The target is CnxG, the small subunit of molybdopterin synthase from Pezizomycotina.

Target sequence: MSFKMLYFAAAADYAKCAAELLPAPCTVKELFALLDKKYPGMADVLESSMLTVNLEYVDLLDEHGAQGATVIKEGDEVAVIPPVSAG

Starting minibinder sequence: SKIKKVLRVLKDFLEEQAKKTPDSEEKRELEDISFDIENILNEDEPDEDDIEELIERLEDFYEKFGGFFSENDKKFLQFLIKLLIKLKNN

Co-folded model of the target and the binder:
């Protein structure tokens, strides 16, 4: 079972790909931990990024709270939307 | 607020693309769309009609000039347009 992960802008640079399949089910909290380990430096990008699940925003503050427990299911589409002009 | 977050990302994206683009019709359109977005962001609550017009202008731009973007940038623009459409309909 898998979900589709989309990487844009700086996130795609760290992942060295635009998309990949990741194991489902996965919570948002587990996803952030996985991406941080898999792609060194991604944590800094994720901290300043927006995240969507099926085009629904996941509040970054909530990655440590209620929204961090959100379950990503098979067939879901998840996107990392980092700031474009990171200084 | 959610629409404004997408608009800010989109504005920054178009501005970065404009910086990389030689003087051309494409560059001027990127700058013009960025200016339209800035005007919308100055509103307390973006008007649905303004968002609809923006989406149409972005889709026209993509059809006309999308071939000049990298594959990832094309997909990013398409994704942002889809996200904007979804938020407008909410």

All structures and binding effects described here are computed predictions, and none is an experimental measurement.

Step 1 makes the swaps E16R/F76V/F79Y in the binder, which ranks about the same as the start. R16 leaves target V84 for A9 and forms a salt bridge with target D13. The smaller V76 keeps target F8 but trades I81 and V84 for A18, while Y79 hydrogen-bonds to target T52 and the L55 backbone. The binder shifts on the surface, and new polar bonds may offset lost hydrophobic packing. The start remains the parent sequence.

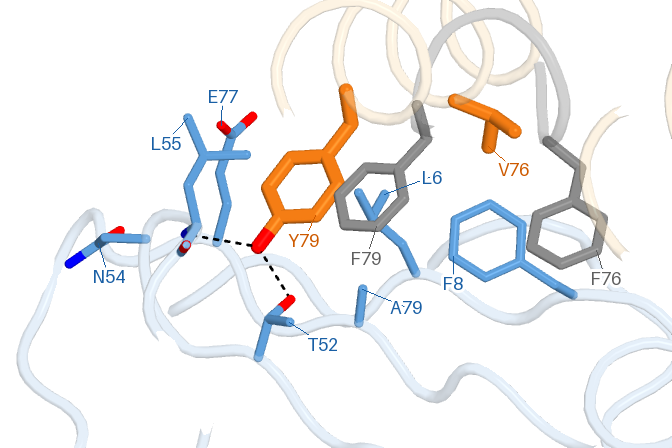
F79Y and F76V near target F8, T52 and L55, with old side chains gray, new ones orange and target residues blue. In every panel, a dashed line is a polar contact in that particular model; the text goes by what most predictions agree on, which may be fewer bonds.

Step 2, V6S, outperforms the parent sequence in silico. On binder helix 1, valine rests against target Y57, whereas serine hydrogen-bonds to it. Tyrosine offers a hydroxyl as well as a ring, so a small polar partner plausibly suits this loop residue. S6 is carried forward.

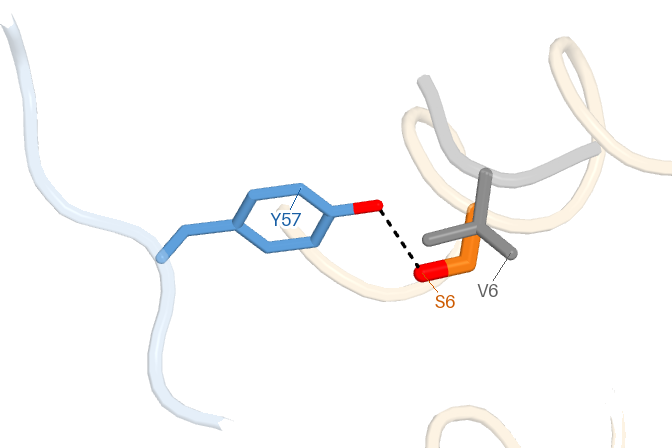
V6S beside target Y57.

Step 3, K86R, leaves the ranking essentially unchanged. From binder helix 4, either side chain lies against target L55 and forms a salt bridge with target E56. A long, positively charged residue seems to serve in both cases, and K86 stays.

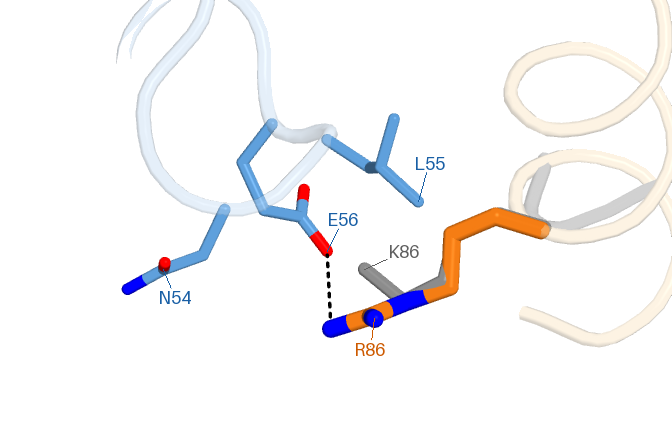
K86R with target N54, L55 and E56.

In step 4, D12N/F13L/K19R is predicted to stabilize the complex. Binder D12 only grazes target V84 and S85, while N12 settles against V84, perhaps because a neutral amide sits more easily than a charge beside valine. L13 lacks the contact F13 makes with target V84, and binder E16 loses it too. Position 19 has no lasting contact either way. This step alone cannot assign credit, and all three swaps enter the parent sequence.

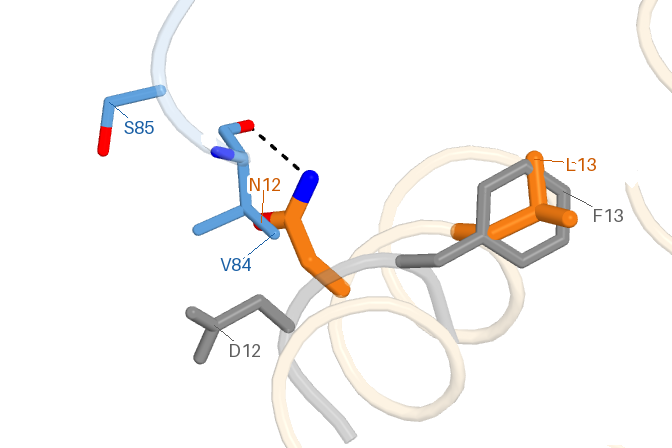
D12N and F13L near target V84 and S85.

Step 5, R8W/N72M/F76V, ranks far worse and is dropped. The binder can no longer be placed reliably, so its new contacts are unknown. In the parent sequence, R8 brushes target V84, N72 hydrogen-bonds to the backbone of target Y7 and A9, and F76 covers target F8 and I81. Methionine cannot reproduce the amide's bonds and valine offers less surface, but any of the swaps could contribute.

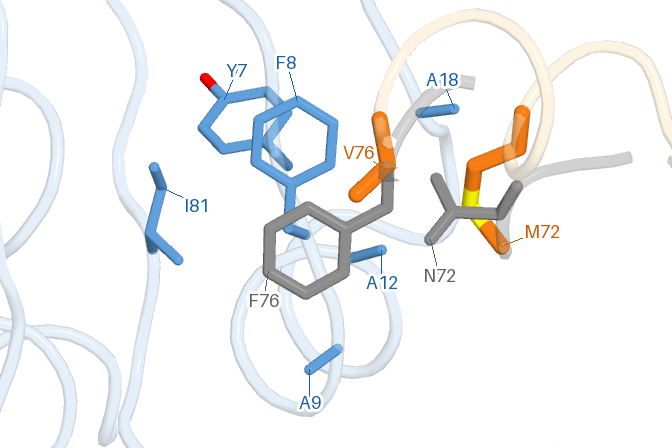
N72M and F76V with target Y7, F8, A9 and I81.

Step 6, F65W, performs on a par with the parent sequence in silico. Neither ring at this position on binder helix 3 makes sustained contact with the target, which probably explains the indifference. F65 is retained.

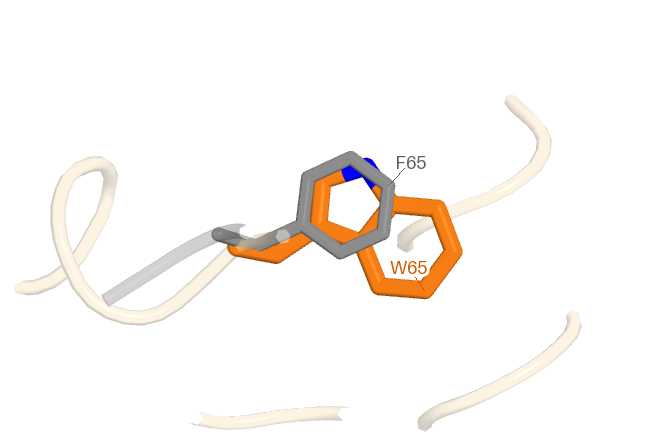
F65W, with no target residue close enough to draw.

With F76Y in step 7, the binder ranks better. The ring keeps target F8 and I81, adds A9 and P82, and now hydrogen-bonds to the P82 backbone. The added hydroxyl likely anchors a ring that already fits this hydrophobic patch. Elsewhere, binder L13 and E16 pick up target V84, binder L87 meets target Y57, and binder F79 loses target T52. Y76 joins the parent sequence.

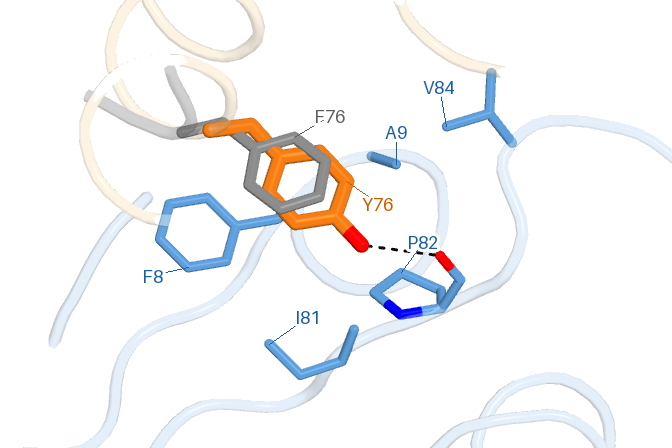
F76Y among target F8, A9, I81 and P82.

Step 8, F35A/E52Q/K82R, has no clear effect on predicted stability. Binder positions 35 and 52, on helices 2 and 3, have no regular target partner before or after. Unlike K82, R82 reaches target L55 and forms a salt bridge with target E77, while binder Y76 loses its packing against target P82. These changes may cancel, and none of the swaps is kept.

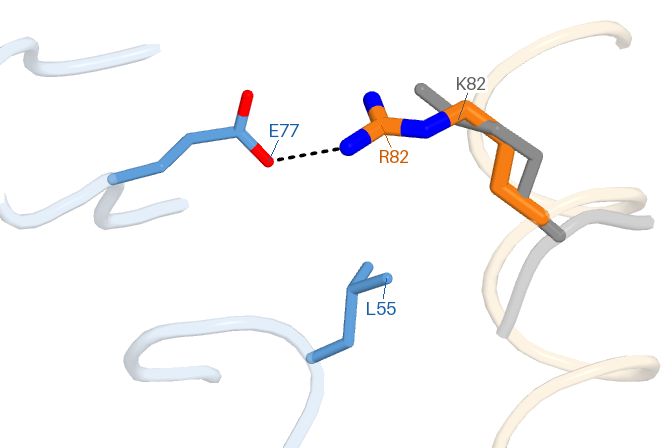
K82R near target L55 and E77.

Step 9, L13V, underperforms in silico, so L13 stays. Both side chains touch target V84, and the contacts do not explain the decline. Valine's shorter reach or lower preference for helices could be responsible.

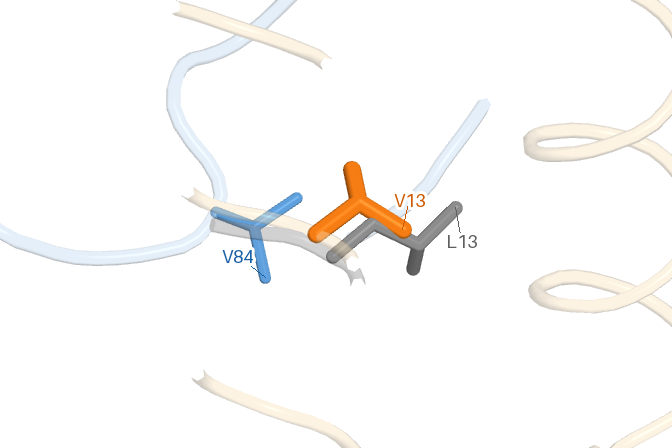
L13V beside target V84.

In step 10, L13A/Y76R/L87Y is predicted to destabilize the complex greatly. A13 gives up target V84 and only skims P83. R76 retains target F8, I81 and the bond to the P82 backbone, but no longer packs against A9 or P82. Y87 exchanges packing on target Y57 for a bond to its backbone. Binder F79 and L83 also lose target L6 and Y57, respectively. Reduced nonpolar packing is a plausible cause, though no swap is isolated, and the parent sequence stands.

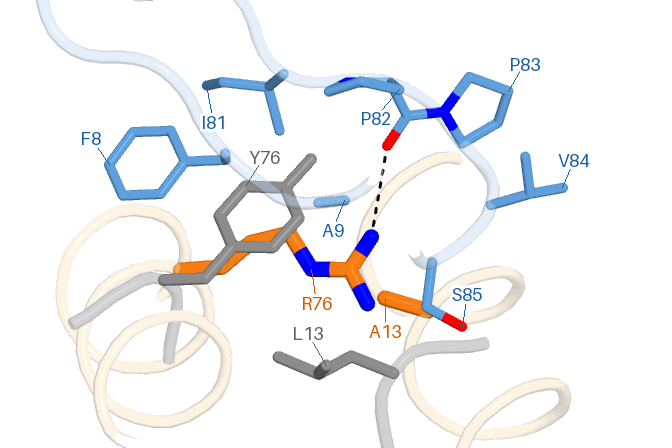
Y76R and L13A with target F8, I81, P82, P83 and V84.

Step 11, L83A, ranks level with the parent sequence. On binder helix 4, leucine spans target T52, L55 and Y57, while alanine reaches only Y57. Other binder residues may compensate: K2 bonds to the backbone of target Y57, S6 packs against that residue, and F79 regains target T52. Bulk appears dispensable here, although L83 is retained.

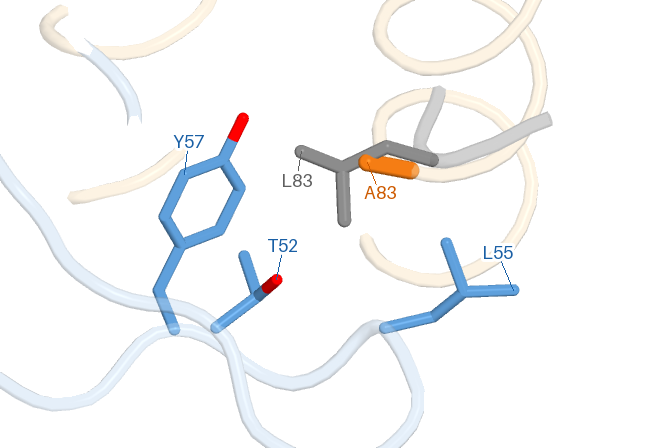
L83A facing target T52, L55 and Y57.

Step 12 makes K82R alone, and the ranking holds about steady. Where lysine has no persistent partner, arginine again forms a salt bridge with target E77, while binder L87 loses target Y57. The extra charge pair brings no evident net benefit, perhaps because water competes for both groups. K82 stays.

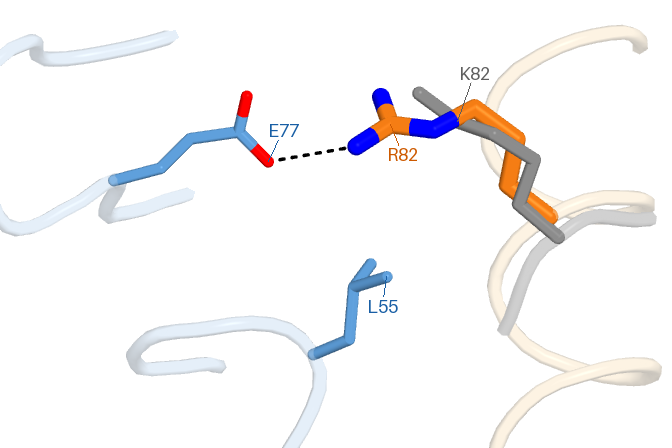
K82R with target L55 and E77.

Step 13, Y76N, underperforms by a wide margin in silico and is discarded. No dependable placement of the binder emerges. Asparagine can form hydrogen bonds, but it is probably too short to reach the backbone of target P82 and has no ring to cover target F8 and I81.

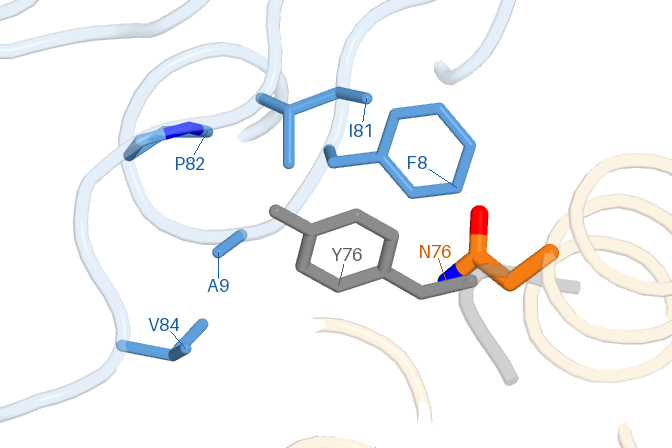
Y76N with target F8, A9, I81 and P82.

With S6V/N72Q/Y76F in step 14, the design ranks far worse. V6 loses the hydrogen bond to target Y57, the longer Q72 loses those to the backbone of target Y7 and A9, and F76 cannot bond to target P82. Binder L13 and E16 also part from target V84. Because two earlier favorable swaps are reversed, the cost of N72Q itself is unknown. The parent sequence is unchanged.

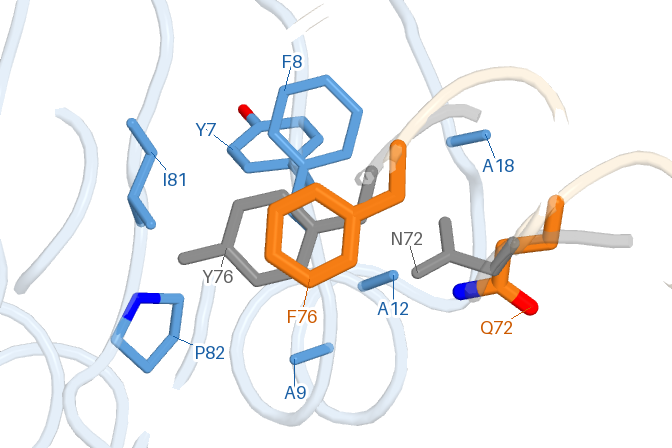
Y76F and N72Q near target Y7, F8, A9 and P82.

Step 15, E16K, is predicted to leave the complex about as stable as before. Both residues lean on target V84 from binder helix 1, suggesting that this contact depends on the side chain's hydrocarbon stretch more than on its charge. E16 remains.

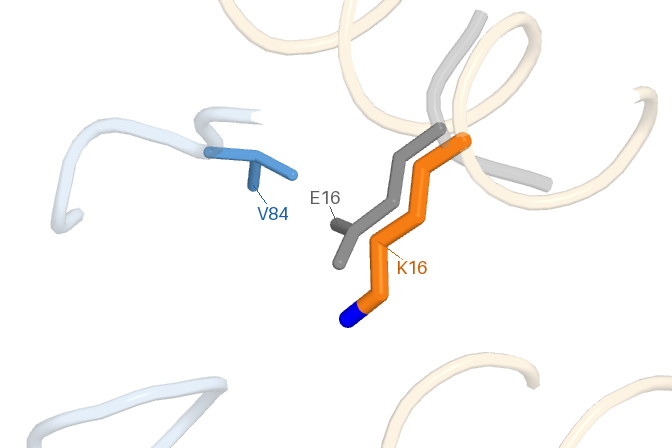
E16K beside target V84.

Step 16, L83S, is predicted to destabilize the complex severely and is not adopted. Serine bonds to the backbone of target L55 but gives up leucine's packing on target T52, L55 and Y57. Binder S6 loses its bond to target Y57, and binder Y76 its packing on target P82. Binder K86 gains a bond to the backbone of target N54. Since alanine is tolerated, the likely problem is polarity at a largely nonpolar site rather than small size.

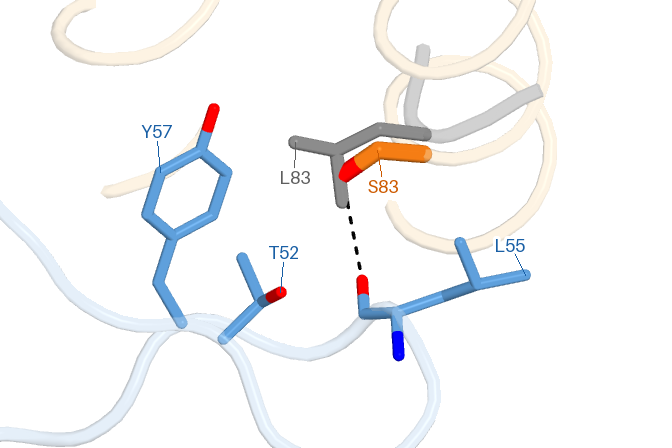
L83S facing target T52, L55 and Y57.

In step 17, L13F ranks far worse. Phenylalanine fails to hold leucine's contact with target V84. Binder V9 takes up V84, but binder E16 loses it, and binder Y76 loses target A9 and I81. The larger ring seems to disturb the neighboring packing. L13 stays, and the result suggests that F13L contributes to the gain in step 4.

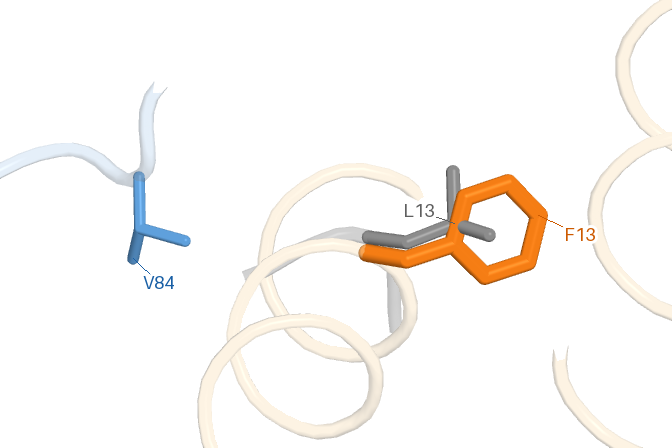
L13F beside target V84.

Step 18, K5M/K75V/L83Y, underperforms heavily in silico. M5 touches target M50 as lysine does, and V75 firms up a glancing contact with target F8. Y83 keeps target T52 and L55 but trades Y57 for M50. Binder S6 loses its bond to target Y57, and binder L13 and E16 lose target V84. The bulky tyrosine may displace helix 1, but its effect cannot be separated from the other swaps. None is kept.

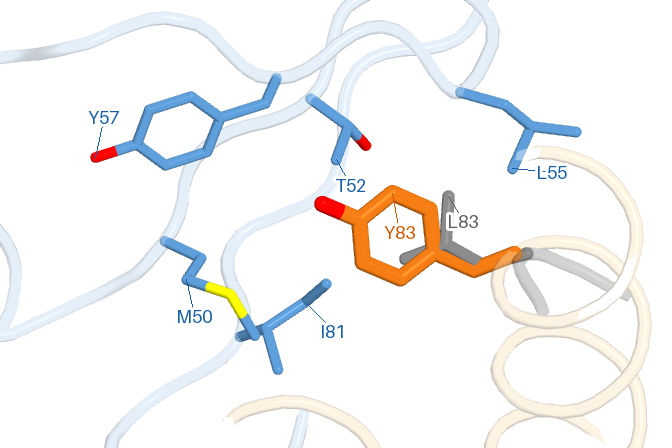
L83Y among target M50, T52, L55 and Y57.

The best design is the parent sequence set in step 7. It carries V6S/D12N/F13L/K19R/F76Y, ranks far better than the start and has a confidently predicted interface.

Final sequence: SKIKKSLRVLKNLLEEQARKTPDSEEKRELEDISFDIENILNEDEPDEDDIEELIERLEDFYEKFGGFFSENDKKYLQFLIKLLIKLKNN

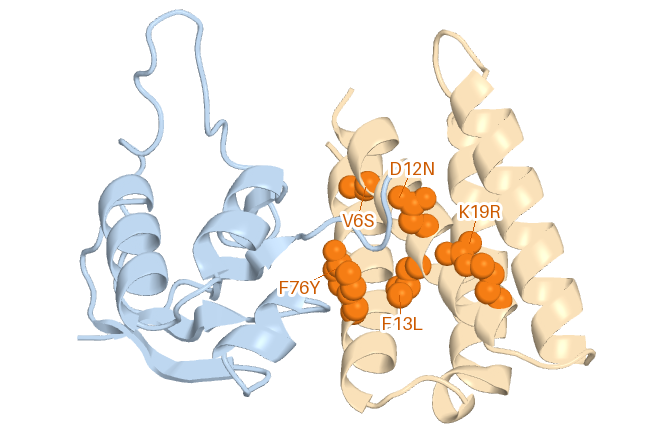
The whole final complex, with the target pale blue, the binder pale orange and side chains that differ from the start as orange spheres.

The predictions favor a binder that meets CnxG through helices 1 and 4, combining hydrophobic packing with well-placed hydrogen bonds. On helix 4, position 76 does best as tyrosine, covering target F8, A9 and I81 while bonding to the P82 backbone. Position 83 favors a nonpolar residue, either leucine or alanine. Position 86 accepts lysine or arginine opposite target E56. The best design also keeps F79 on target L6, F8, L55, A79 and I81, N72 on the backbone of target Y7 and A9, and L87 on target Y57, though none of these positions is varied alone.

On helix 1, the predictions favor serine at position 6 for target Y57 and leucine at position 13 for target V84, with binder N12 and E16 alongside. They disfavor valine or phenylalanine at 13 and short polar residues in the packed sites, namely asparagine at 76 and serine at 83. An added salt bridge at 82 or a reversed charge at 16 brings no predicted gain.